The starting design is a 122-residue nanobody directed at 8-oxo-dGTP diphosphatase from Gammaproteobacteria.

Target sequence: MHHFDVAAGILCDAAGRVLIAERLGDGPFHGLWEFPGGKIAPGESPLQALTRELAEELGIEVNAAYSFMNLRHEYPDRLVTIEFFIVNQWRRDPEGREGQALRWVKKSQLGRAQLLPADEAVVAALQQMDN

Starting nanobody: DVQLVESGGGLVQPGGSLRLSCAASGFTGSLDLSGWFRQAPGKEREFIGAIDLATGSTFYAVSEKGRFTISRDNSKNTLYLQMNSLRPEDTAVYYCAAARIEYGGGDTAGYWGQGTLVTVSS

Backbone model:
């Protein structure tokens, strides 16, 4: 059984929108969307991994973030844990530095955004924040 | 290697129903997502919907109007597409697909079946 720890960032703008990124690749599901992030390297904290990944993928400098939700997904061959952070302060404008498209989406519209099914619980939690 | 084999296609009258199957073999335990696509003559391949293989949650293309249902049999590594109220416009080759999806990355392994033909005609 392999274990993968992932950190993902939910950038929230002043208009209450969140940033999602297009998945890249040549596989069947390359047109789906995700919150940006990646694997936590050995010796990294989740916040260190988030900061590194968002700098690499979006070209931003994270100034403030807090842990929002931790999700576990158990597959037959691996356990995946995703720690989602709300990122509420950053410098520079986000860019798809790996060639991915970016979209700012109102939380109420996330259910129609074609996000990965793994994001279902975090989307529900984000939508409840507006209530 | 993963192999996907669709079955259950055929000729059906308008208003009828079909259930398609996609049997998976090989190293299926590493796959995260499985789903259905179709390609009508002269058109591009179109996403229908998918299921998360860990949680069983389903989702469908925005254009899907509730006539199709995706399900699976956990014990048989088989994915189903139940198609109801079929119309001539549903005539297409139906493909199943599966992939390993890594969060924060692209698809690292993607597999397609060879397709099964559905013809909706009087």
């Amino acid at each position: 059984m392999h274990h993968f720890d992932v950190a993902a960032g939910i950038l929230c703008d002043a208009a209450g929108r969140v940033l999602i990124a297009e998945r890249l690749g040549d596989g069947p599901f390359h047109g789906l969307w995700e919150f940006p992030g990646g694997k936590i390297a050995p010796g990294e904290s989740p916040l260190q991994a988030l900061t590194r990944e968002l700098a690499e993928e979006l070209g931003i400098e994270v100034n403030a973030a807090y842990s929002f939700m931790n999700l576990r997904h158990e597959y037959p061959d691996r356990l995946v844990t995703i720690e989602f952070f709300i990122v509420n302060q950053w410098r520079r404008d986000p860019e798809g530095r790996e060639g991915q498209a970016l979209r700012w989406v109102k939380k109420s519209q996330l259910g129609r955004a074609q996000l990965l099914p793994a994001d279902e619980a975090v989307v529900a939690a984000l939508q409840q924040m507006d209530n | 290697d993963v192999q996907l084999v669709e079955s259950g296609g055929g000729l059906v009258q308008p208003g009828g129903s079909l259930r398609l199957s996609c049997a998976a073999s090989g190293f299926t335990g590493s796959l995260d997502l499985s789903g259905w696509f179709r390609q009508a003559p002269g058109k591009e391949r179109e996403f229908i919907g998918a299921i998360d293989l860990a949680t069983g949650s389903t989702f469908y293309a925005v254009s899907e109007k509730g006539r199709f249902t995706i399900s699976r049999d956990n014990s048989k590594n088989t994915l189903y597409l139940q198609m109801n109220s079929l119309r001539p416009e549903d005539t297409a080759v139906y493909y199943c697909a599966a992939a390993r999806i890594e969060y924060g990355g692209g698809d690292t392994a993607g597999y397609w079946g060879q397709g099964t033909l559905v013809t909706v005609s009087s």

All structures and binding effects here are model predictions, and experiments might show otherwise. Residues are numbered sequentially along each chain, not by an antibody scheme.

The binder's CDR3 sets Tyr103 in a pocket lined by target Val6, Glu34, Ile82, Phe84, Leu116 and Asp119. Binder Leu33, Phe37, Phe47, Ala99 and Trp112 gather around the target loop bearing Pro28 and Phe29, while CDR2 meets target Tyr75 and Pro117. Salt bridges join binder Asp32, Arg100 and Glu102 to target Arg78, Asp77 and Lys39, respectively. Each round mutates the parent sequence, meaning the best design so far.

## Round 1

The binder takes threonine in place of Leu33, which rests on target Phe29 and Pro117, and leucine in place of Ala99, which meets target Pro28 and Phe29. Predicted binding is much weakened relative to the parent sequence. No reliable pose emerges, but the fit around target Phe29 may be sensitive to side-chain size.

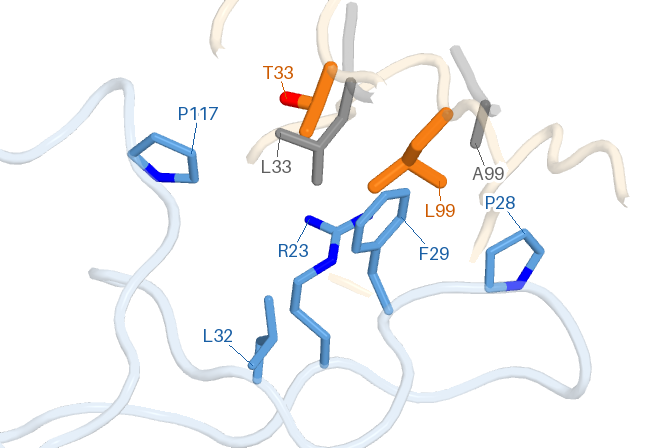
Threonine in place of Leu33 and leucine in place of Ala99 near target Pro28, Phe29 and Pro117, with old side chains gray, new ones orange and target residues blue. In every panel, a dashed line is a polar contact in that particular model; the text counts only contacts that most of the models share.

## Round 2

CDR3 receives tyrosine in place of Arg100, glutamine in place of Glu102 and threonine in place of Tyr103. The first two originals pair with target Asp77 and Lys39, and the third fills the pocket. The modelled interaction suffers greatly. The variant cannot be placed with confidence, plausibly because it gives up two charges and a large ring at once.

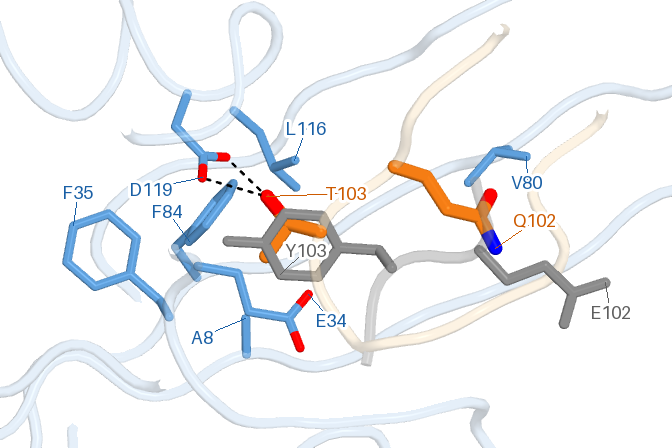
Threonine in place of Tyr103 and glutamine in place of Glu102, with target Glu34, Phe84 and Asp119.

## Round 3

Valine goes in place of Ile101, which contacts target Arg23, Phe29 and Leu116, and arginine in place of Tyr103, which hydrogen-bonds to target Asp119 and the Phe35 backbone. Together the mutations tighten predicted binding, and both are carried forward.

Val101 keeps target Arg23, and Arg103 trades the ring's packing for a salt bridge to target Asp119. Binder Asp52 also gains a hydrogen bond to target Tyr75. The charge pair or the resettled CDR2 may help, though neither mutation is tested alone.

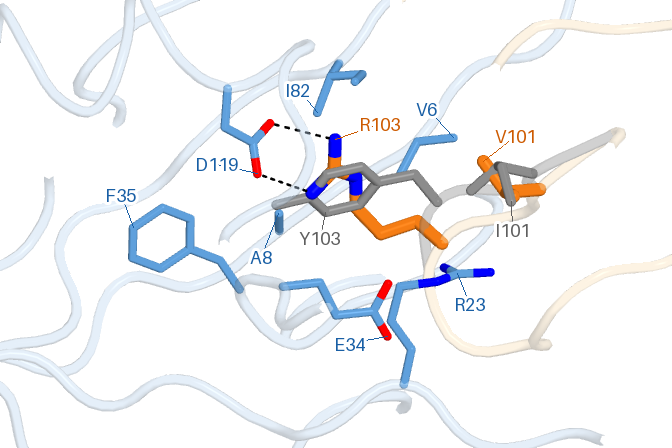
Arginine in place of Tyr103 and valine in place of Ile101, with target Arg23, Ile82 and Asp119.

## Round 4

This round puts glycine in place of Ser34, which grazes target Phe29, and phenylalanine in place of Gly106, which skims target Arg23 and Leu24. Computed binding is far weaker than for the parent sequence. There is no dependable pose; CDR3 may need glycine's flexibility, or CDR1 may become too loose.

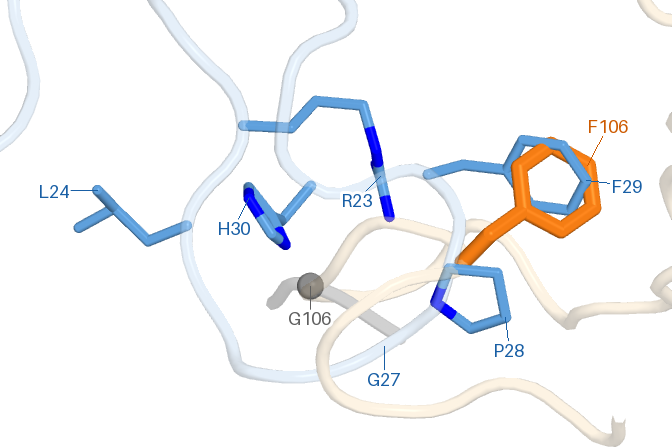
Phenylalanine in place of Gly106, overlaid on the parent's pose near target Arg23 and Leu24.

## Round 5

The mutations are arginine in place of Ser34, alanine in place of Gly104 and serine in place of Gly110. Ser34 and Gly110 brush target Phe29 and Pro28, respectively, and the Gly104 backbone hydrogen-bonds to target Glu34. The predicted interaction suffers badly.

Ala104 lacks that bond, Arg34 adds little, and Ser110 settles on target Pro28. A methyl group at 104 may disturb the turn inside the pocket, although the bulky arginine could also be responsible.

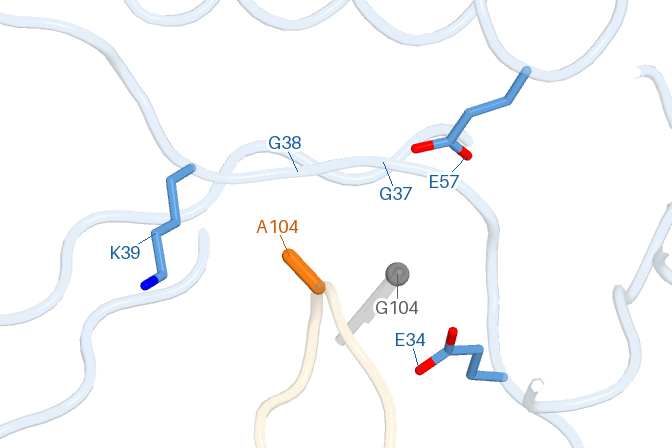
Alanine in place of Gly104, with target Glu34, Gly37 and Gly38.

## Round 6

The binder takes tyrosine in place of Leu31, glutamate in place of Gly35 and tryptophan in place of Ala54. Leu31 lightly touches target Tyr75 and Arg78, Gly35 grazes target Phe29, and Ala54 lies against target Tyr75. These mutations sharply loosen modelled binding. No convincing pose results, so crowding by three larger side chains is only a guess.

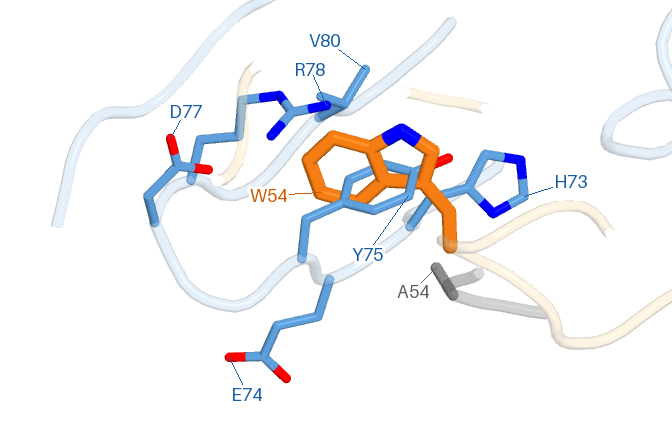
Tryptophan in place of Ala54, overlaid on the parent's pose near target His73, Glu74 and Tyr75.

## Round 7

Phenylalanine goes in place of the peripheral Leu31, histidine in place of Arg103 and glycine in place of Asp107. Arg103 pairs with target Asp119, while Asp107 pairs with target Arg23 and contacts Gly27 and the Phe29 backbone. Predicted binding is greatly weakened relative to the parent sequence.

His103 still hydrogen-bonds to target Asp119 and Phe31 stays marginal, but Gly107 holds nothing steadily. Binder Arg100 also loses target Asp77, so lost charge pairing is a plausible cause.

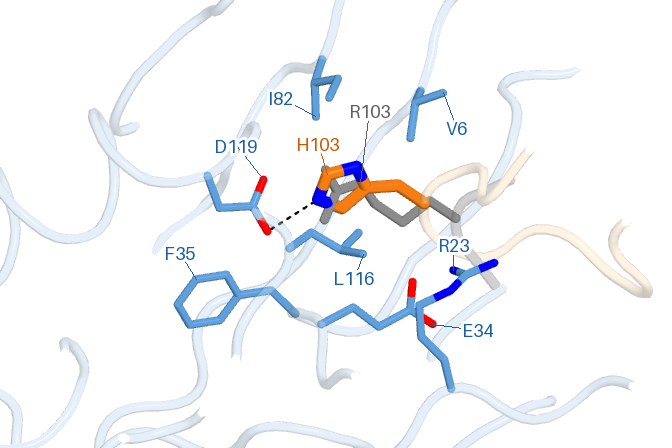
Histidine in place of Arg103, with target Ile82, Leu116 and Asp119.

## Round 8

This variant has methionine in place of Leu33, which sits between target Phe29 and Pro117, and leucine in place of Thr58, which hardly reaches that proline. The computed interaction suffers. Met33 keeps both partners and adds target Leu32, while Leu58 remains at the fringe. The contacts do not explain the decline.

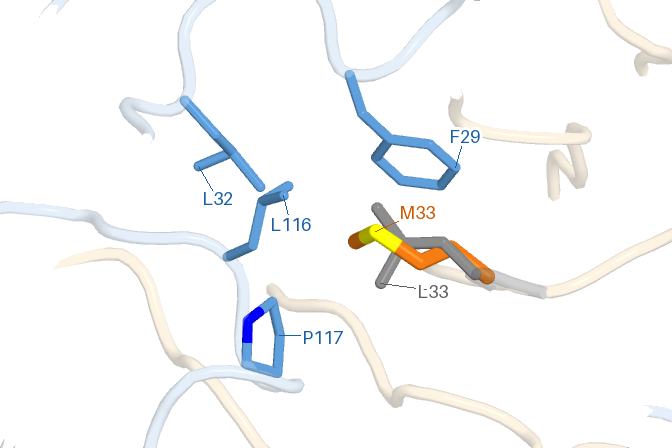
Methionine in place of Leu33, with target Phe29, Leu32 and Pro117.

## Round 9

The mutations are threonine in place of Phe59, methionine in place of Arg103 and phenylalanine in place of Asp107. Phe59 leans on target Gln114, and the other two form salt bridges with target Asp119 and Arg23. Built into the parent sequence, they tighten predicted binding, and all three are kept.

Thr59 touches target Gln114 and Pro117 and hydrogen-bonds to the target's Leu115 backbone. Met103 reaches target Val6, and Phe107 lies against target Arg23, Phe29 and His30. New packing and the hydrogen bond apparently outweigh the lost salt bridges.

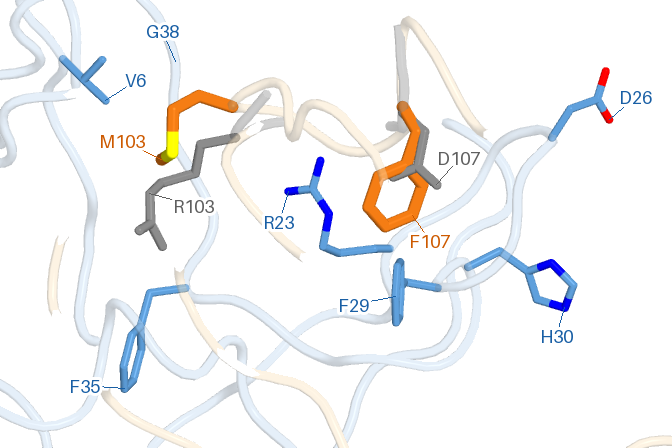
Methionine in place of Arg103 and phenylalanine in place of Asp107, with target Val6, Arg23, Phe29 and His30.

## Round 10

CDR1 receives serine in place of Gly29, which skims target Pro76 to Arg78, and glutamate in place of Asp32, which touches target Tyr75 and pairs with Arg78. Predicted binding is essentially unchanged, and the parent sequence stays. Ser29 remains peripheral, and Glu32 keeps the tyrosine contact without the salt bridge, suggesting that this charge pair is dispensable.

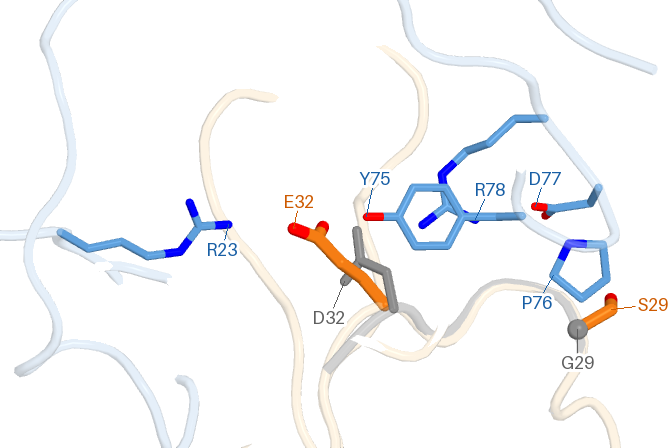
Glutamate in place of Asp32 and serine in place of Gly29, with target Tyr75, Asp77 and Arg78.

## Round 11

Threonine goes in place of Asp52, which hydrogen-bonds to target Tyr75 and touches Pro117 and Ala118, and valine in place of Ala99, beside target Pro28 and Phe29. The modelled interaction suffers heavily. Thr52 retains only the proline contact, while Val99 keeps its partners. The missing hydrogen bond or extra bulk against the target loop may be the cost.

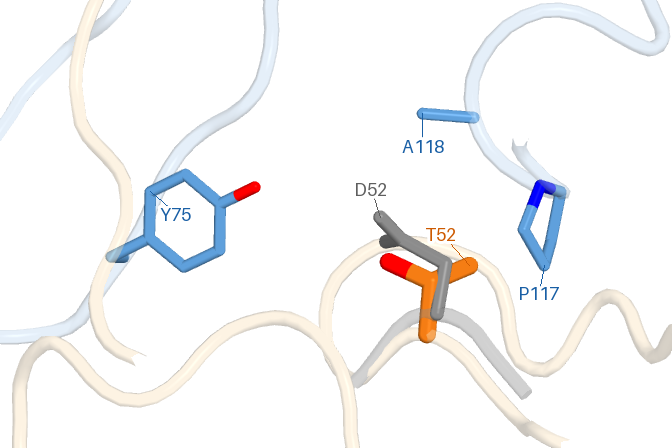
Threonine in place of Asp52, with target Tyr75, Pro117 and Ala118.

## Round 12

The binder takes asparagine in place of Ala50, leucine in place of Ser57 and glutamine in place of Gly104. Ala50 meets target Phe29, Ser57 hydrogen-bonds to target Glu120, and Gly104 lies just within reach of target Glu34, Gly37 and Glu57. The mutations greatly loosen predicted binding.

No trustworthy pose is found. A polar group against the phenyl ring, a lost hydroxyl and a crowded turn are all possible causes.

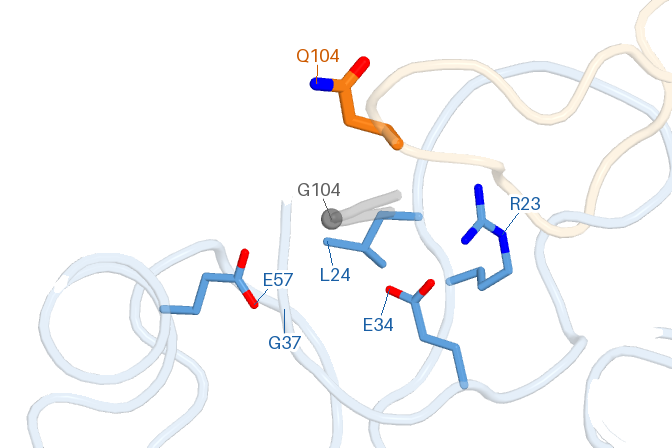
Glutamine in place of Gly104, overlaid on the parent's pose near target Glu34, Gly37 and Glu57.

## Round 13

This round puts alanine in place of Leu31, at the edge of target Tyr75 and Arg78, and phenylalanine in place of Asp52, the hydrogen-bond partner of that tyrosine. Computed binding is much weakened relative to the parent sequence.

Ala31 stays marginal. Phe52 contacts target His73, Tyr75, Pro117 and Ala118 but cannot form the hydrogen bond, and binder Thr55 loses target His73. As in round 11, the polar contact seems to matter.

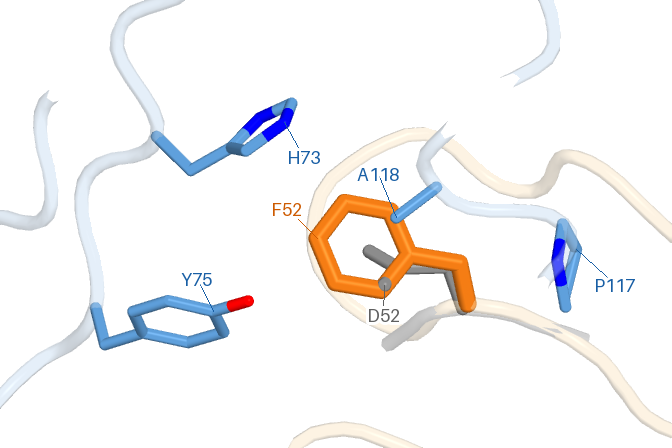
Phenylalanine in place of Asp52, with target His73, Tyr75, Pro117 and Ala118.

## Round 14

Aspartate goes in place of Leu33, which touches target Phe29 and Pro117, and leucine in place of Arg100, which pairs with target Asp77 beside the like-charged Arg78. The predicted interaction suffers severely. The pose is uncertain, but burying a carboxylate between nonpolar rings is probably costly, as may be losing the salt bridge.

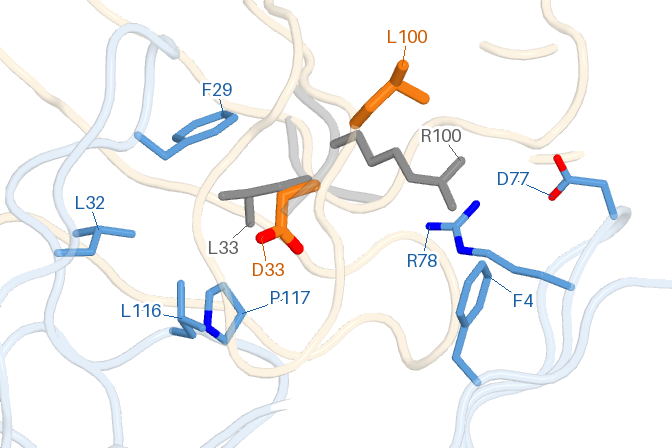
Aspartate in place of Leu33 and leucine in place of Arg100, with target Phe29, Asp77, Arg78 and Pro117.

## Round 15

The variant has histidine in place of Gly29, loosely beside target Pro76 to Arg78, and methionine in place of Ala54, on target Tyr75. The mutations roughly preserve modelled binding and are not carried forward. His29 scarcely engages, while Met54 spreads over target Glu74, Tyr75 and Pro76. Losses elsewhere, including binder Thr55 against target His73, may offset that gain.

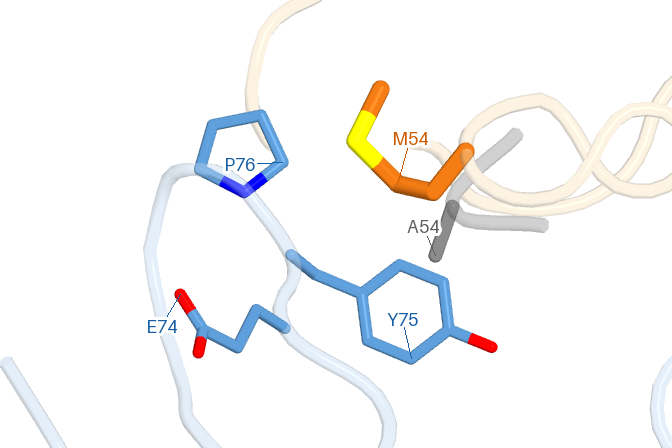
Methionine in place of Ala54, with target Glu74, Tyr75 and Pro76.

## Round 16

CDR3 receives isoleucine in place of Ala99, against target Pro28 and Phe29, and glutamate in place of Val101, against target Leu116. Predicted binding is far weaker than for the parent sequence.

Ile99 keeps its partners, but Glu101 leaves the leucine and only brushes target Arg23 and Arg78. Binder Glu102 loses its backbone hydrogen bond to target Arg23, suggesting that the added bulk or charge displaces the loop.

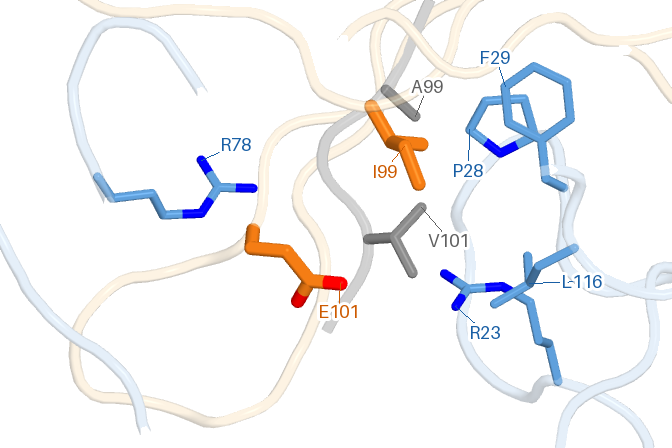
Isoleucine in place of Ala99 and glutamate in place of Val101, with target Arg23, Pro28, Phe29 and Leu116.

## Round 17

The mutations are phenylalanine in place of Thr59, isoleucine in place of Val101 and aspartate in place of Phe107, all starting residues. Thr59 bonds to the target's Leu115 backbone, Val101 touches target Leu116, and Phe107 covers target Arg23, Phe29 and His30. The computed interaction suffers greatly.

Phe59 meets target Leu32 and Pro117 without the backbone bond, Ile101 adds target Arg23 and Phe29, and Asp107 regains its salt bridge. Binder Asp52 loses its bond to target Tyr75, so the larger residues at 59 and 101 may shift CDR2.

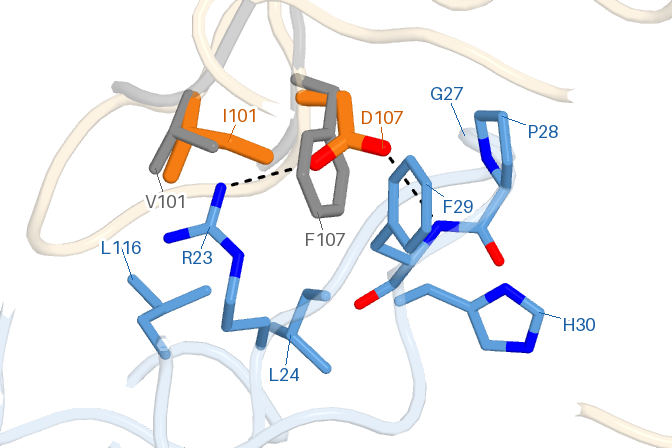
Aspartate in place of Phe107 and isoleucine in place of Val101, with target Arg23, Gly27, Phe29 and Leu116.

## Round 18

Leucine goes in place of Thr59, which contacts target Gln114, Leu115 and Pro117, and aspartate in place of Phe107, which lies on target Arg23, Phe29 and His30. The pair tightens predicted binding and is kept.

Leu59 nestles against target Leu32, Gln114 and Pro117. Asp107 pairs with target Arg23 and hydrogen-bonds to the target backbone at Leu24 and His30. Round 17 also carries Asp107, so the difference between the two variants lies at 59, 101 or both. Leucine may fill the patch without displacing CDR2.

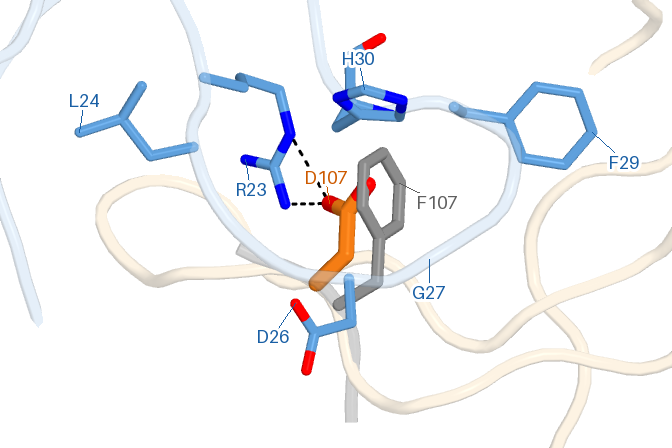
Aspartate in place of Phe107, with target Arg23, Leu24, Gly27 and His30.

## The resulting design

The round 18 variant is the best overall, with a confidently modelled interface and far better predicted binding than the start. It carries leucine in place of Phe59, valine in place of Ile101 and methionine in place of Tyr103.

Final sequence: DVQLVESGGGLVQPGGSLRLSCAASGFTGSLDLSGWFRQAPGKEREFIGAIDLATGSTLYAVSEKGRFTISRDNSKNTLYLQMNSLRPEDTAVYYCAAARVEMGGGDTAGYWGQGTLVTVSS

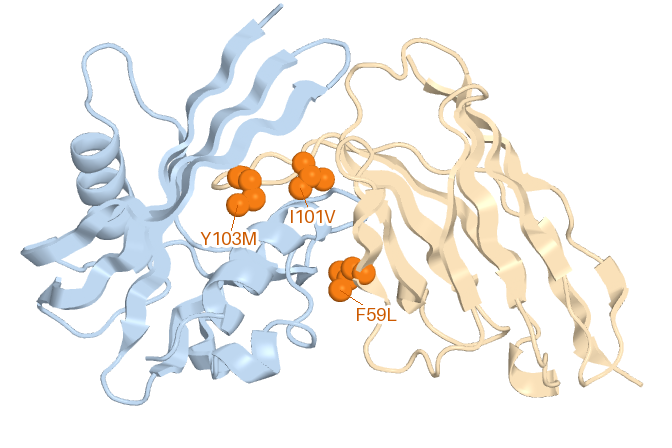
The whole final complex, with the target pale blue, the binder pale orange and side chains that differ from the start as orange spheres.

Because every round combines mutations, preferences at single positions are inferences. The predictions favor a close nonpolar fit around target Pro28 and Phe29, supplied by binder Leu33, small alanines at 50 and 99, and the framework aromatics Phe37, Phe47 and Trp112. They also favor moderately sized hydrophobic residues: Leu59 by target Leu32 and Pro117, Val101 by target Arg23, and Met103 against target Val6, Ile82 and Phe84.

The favored polar anchors are binder Asp52 to target Tyr75, Ser57 to target Glu120, Glu102 to target Lys39, and Asp107 to target Arg23, though phenylalanine is also accommodated at 107. Binder positions 29, 32 and 54 tolerate some change without gain.

The predictions argue against charge at binder positions 33 and 101, bulk at 99, and replacing Asp52 or the glycines at 104 and 106. Added contact alone is no assurance of tighter predicted binding.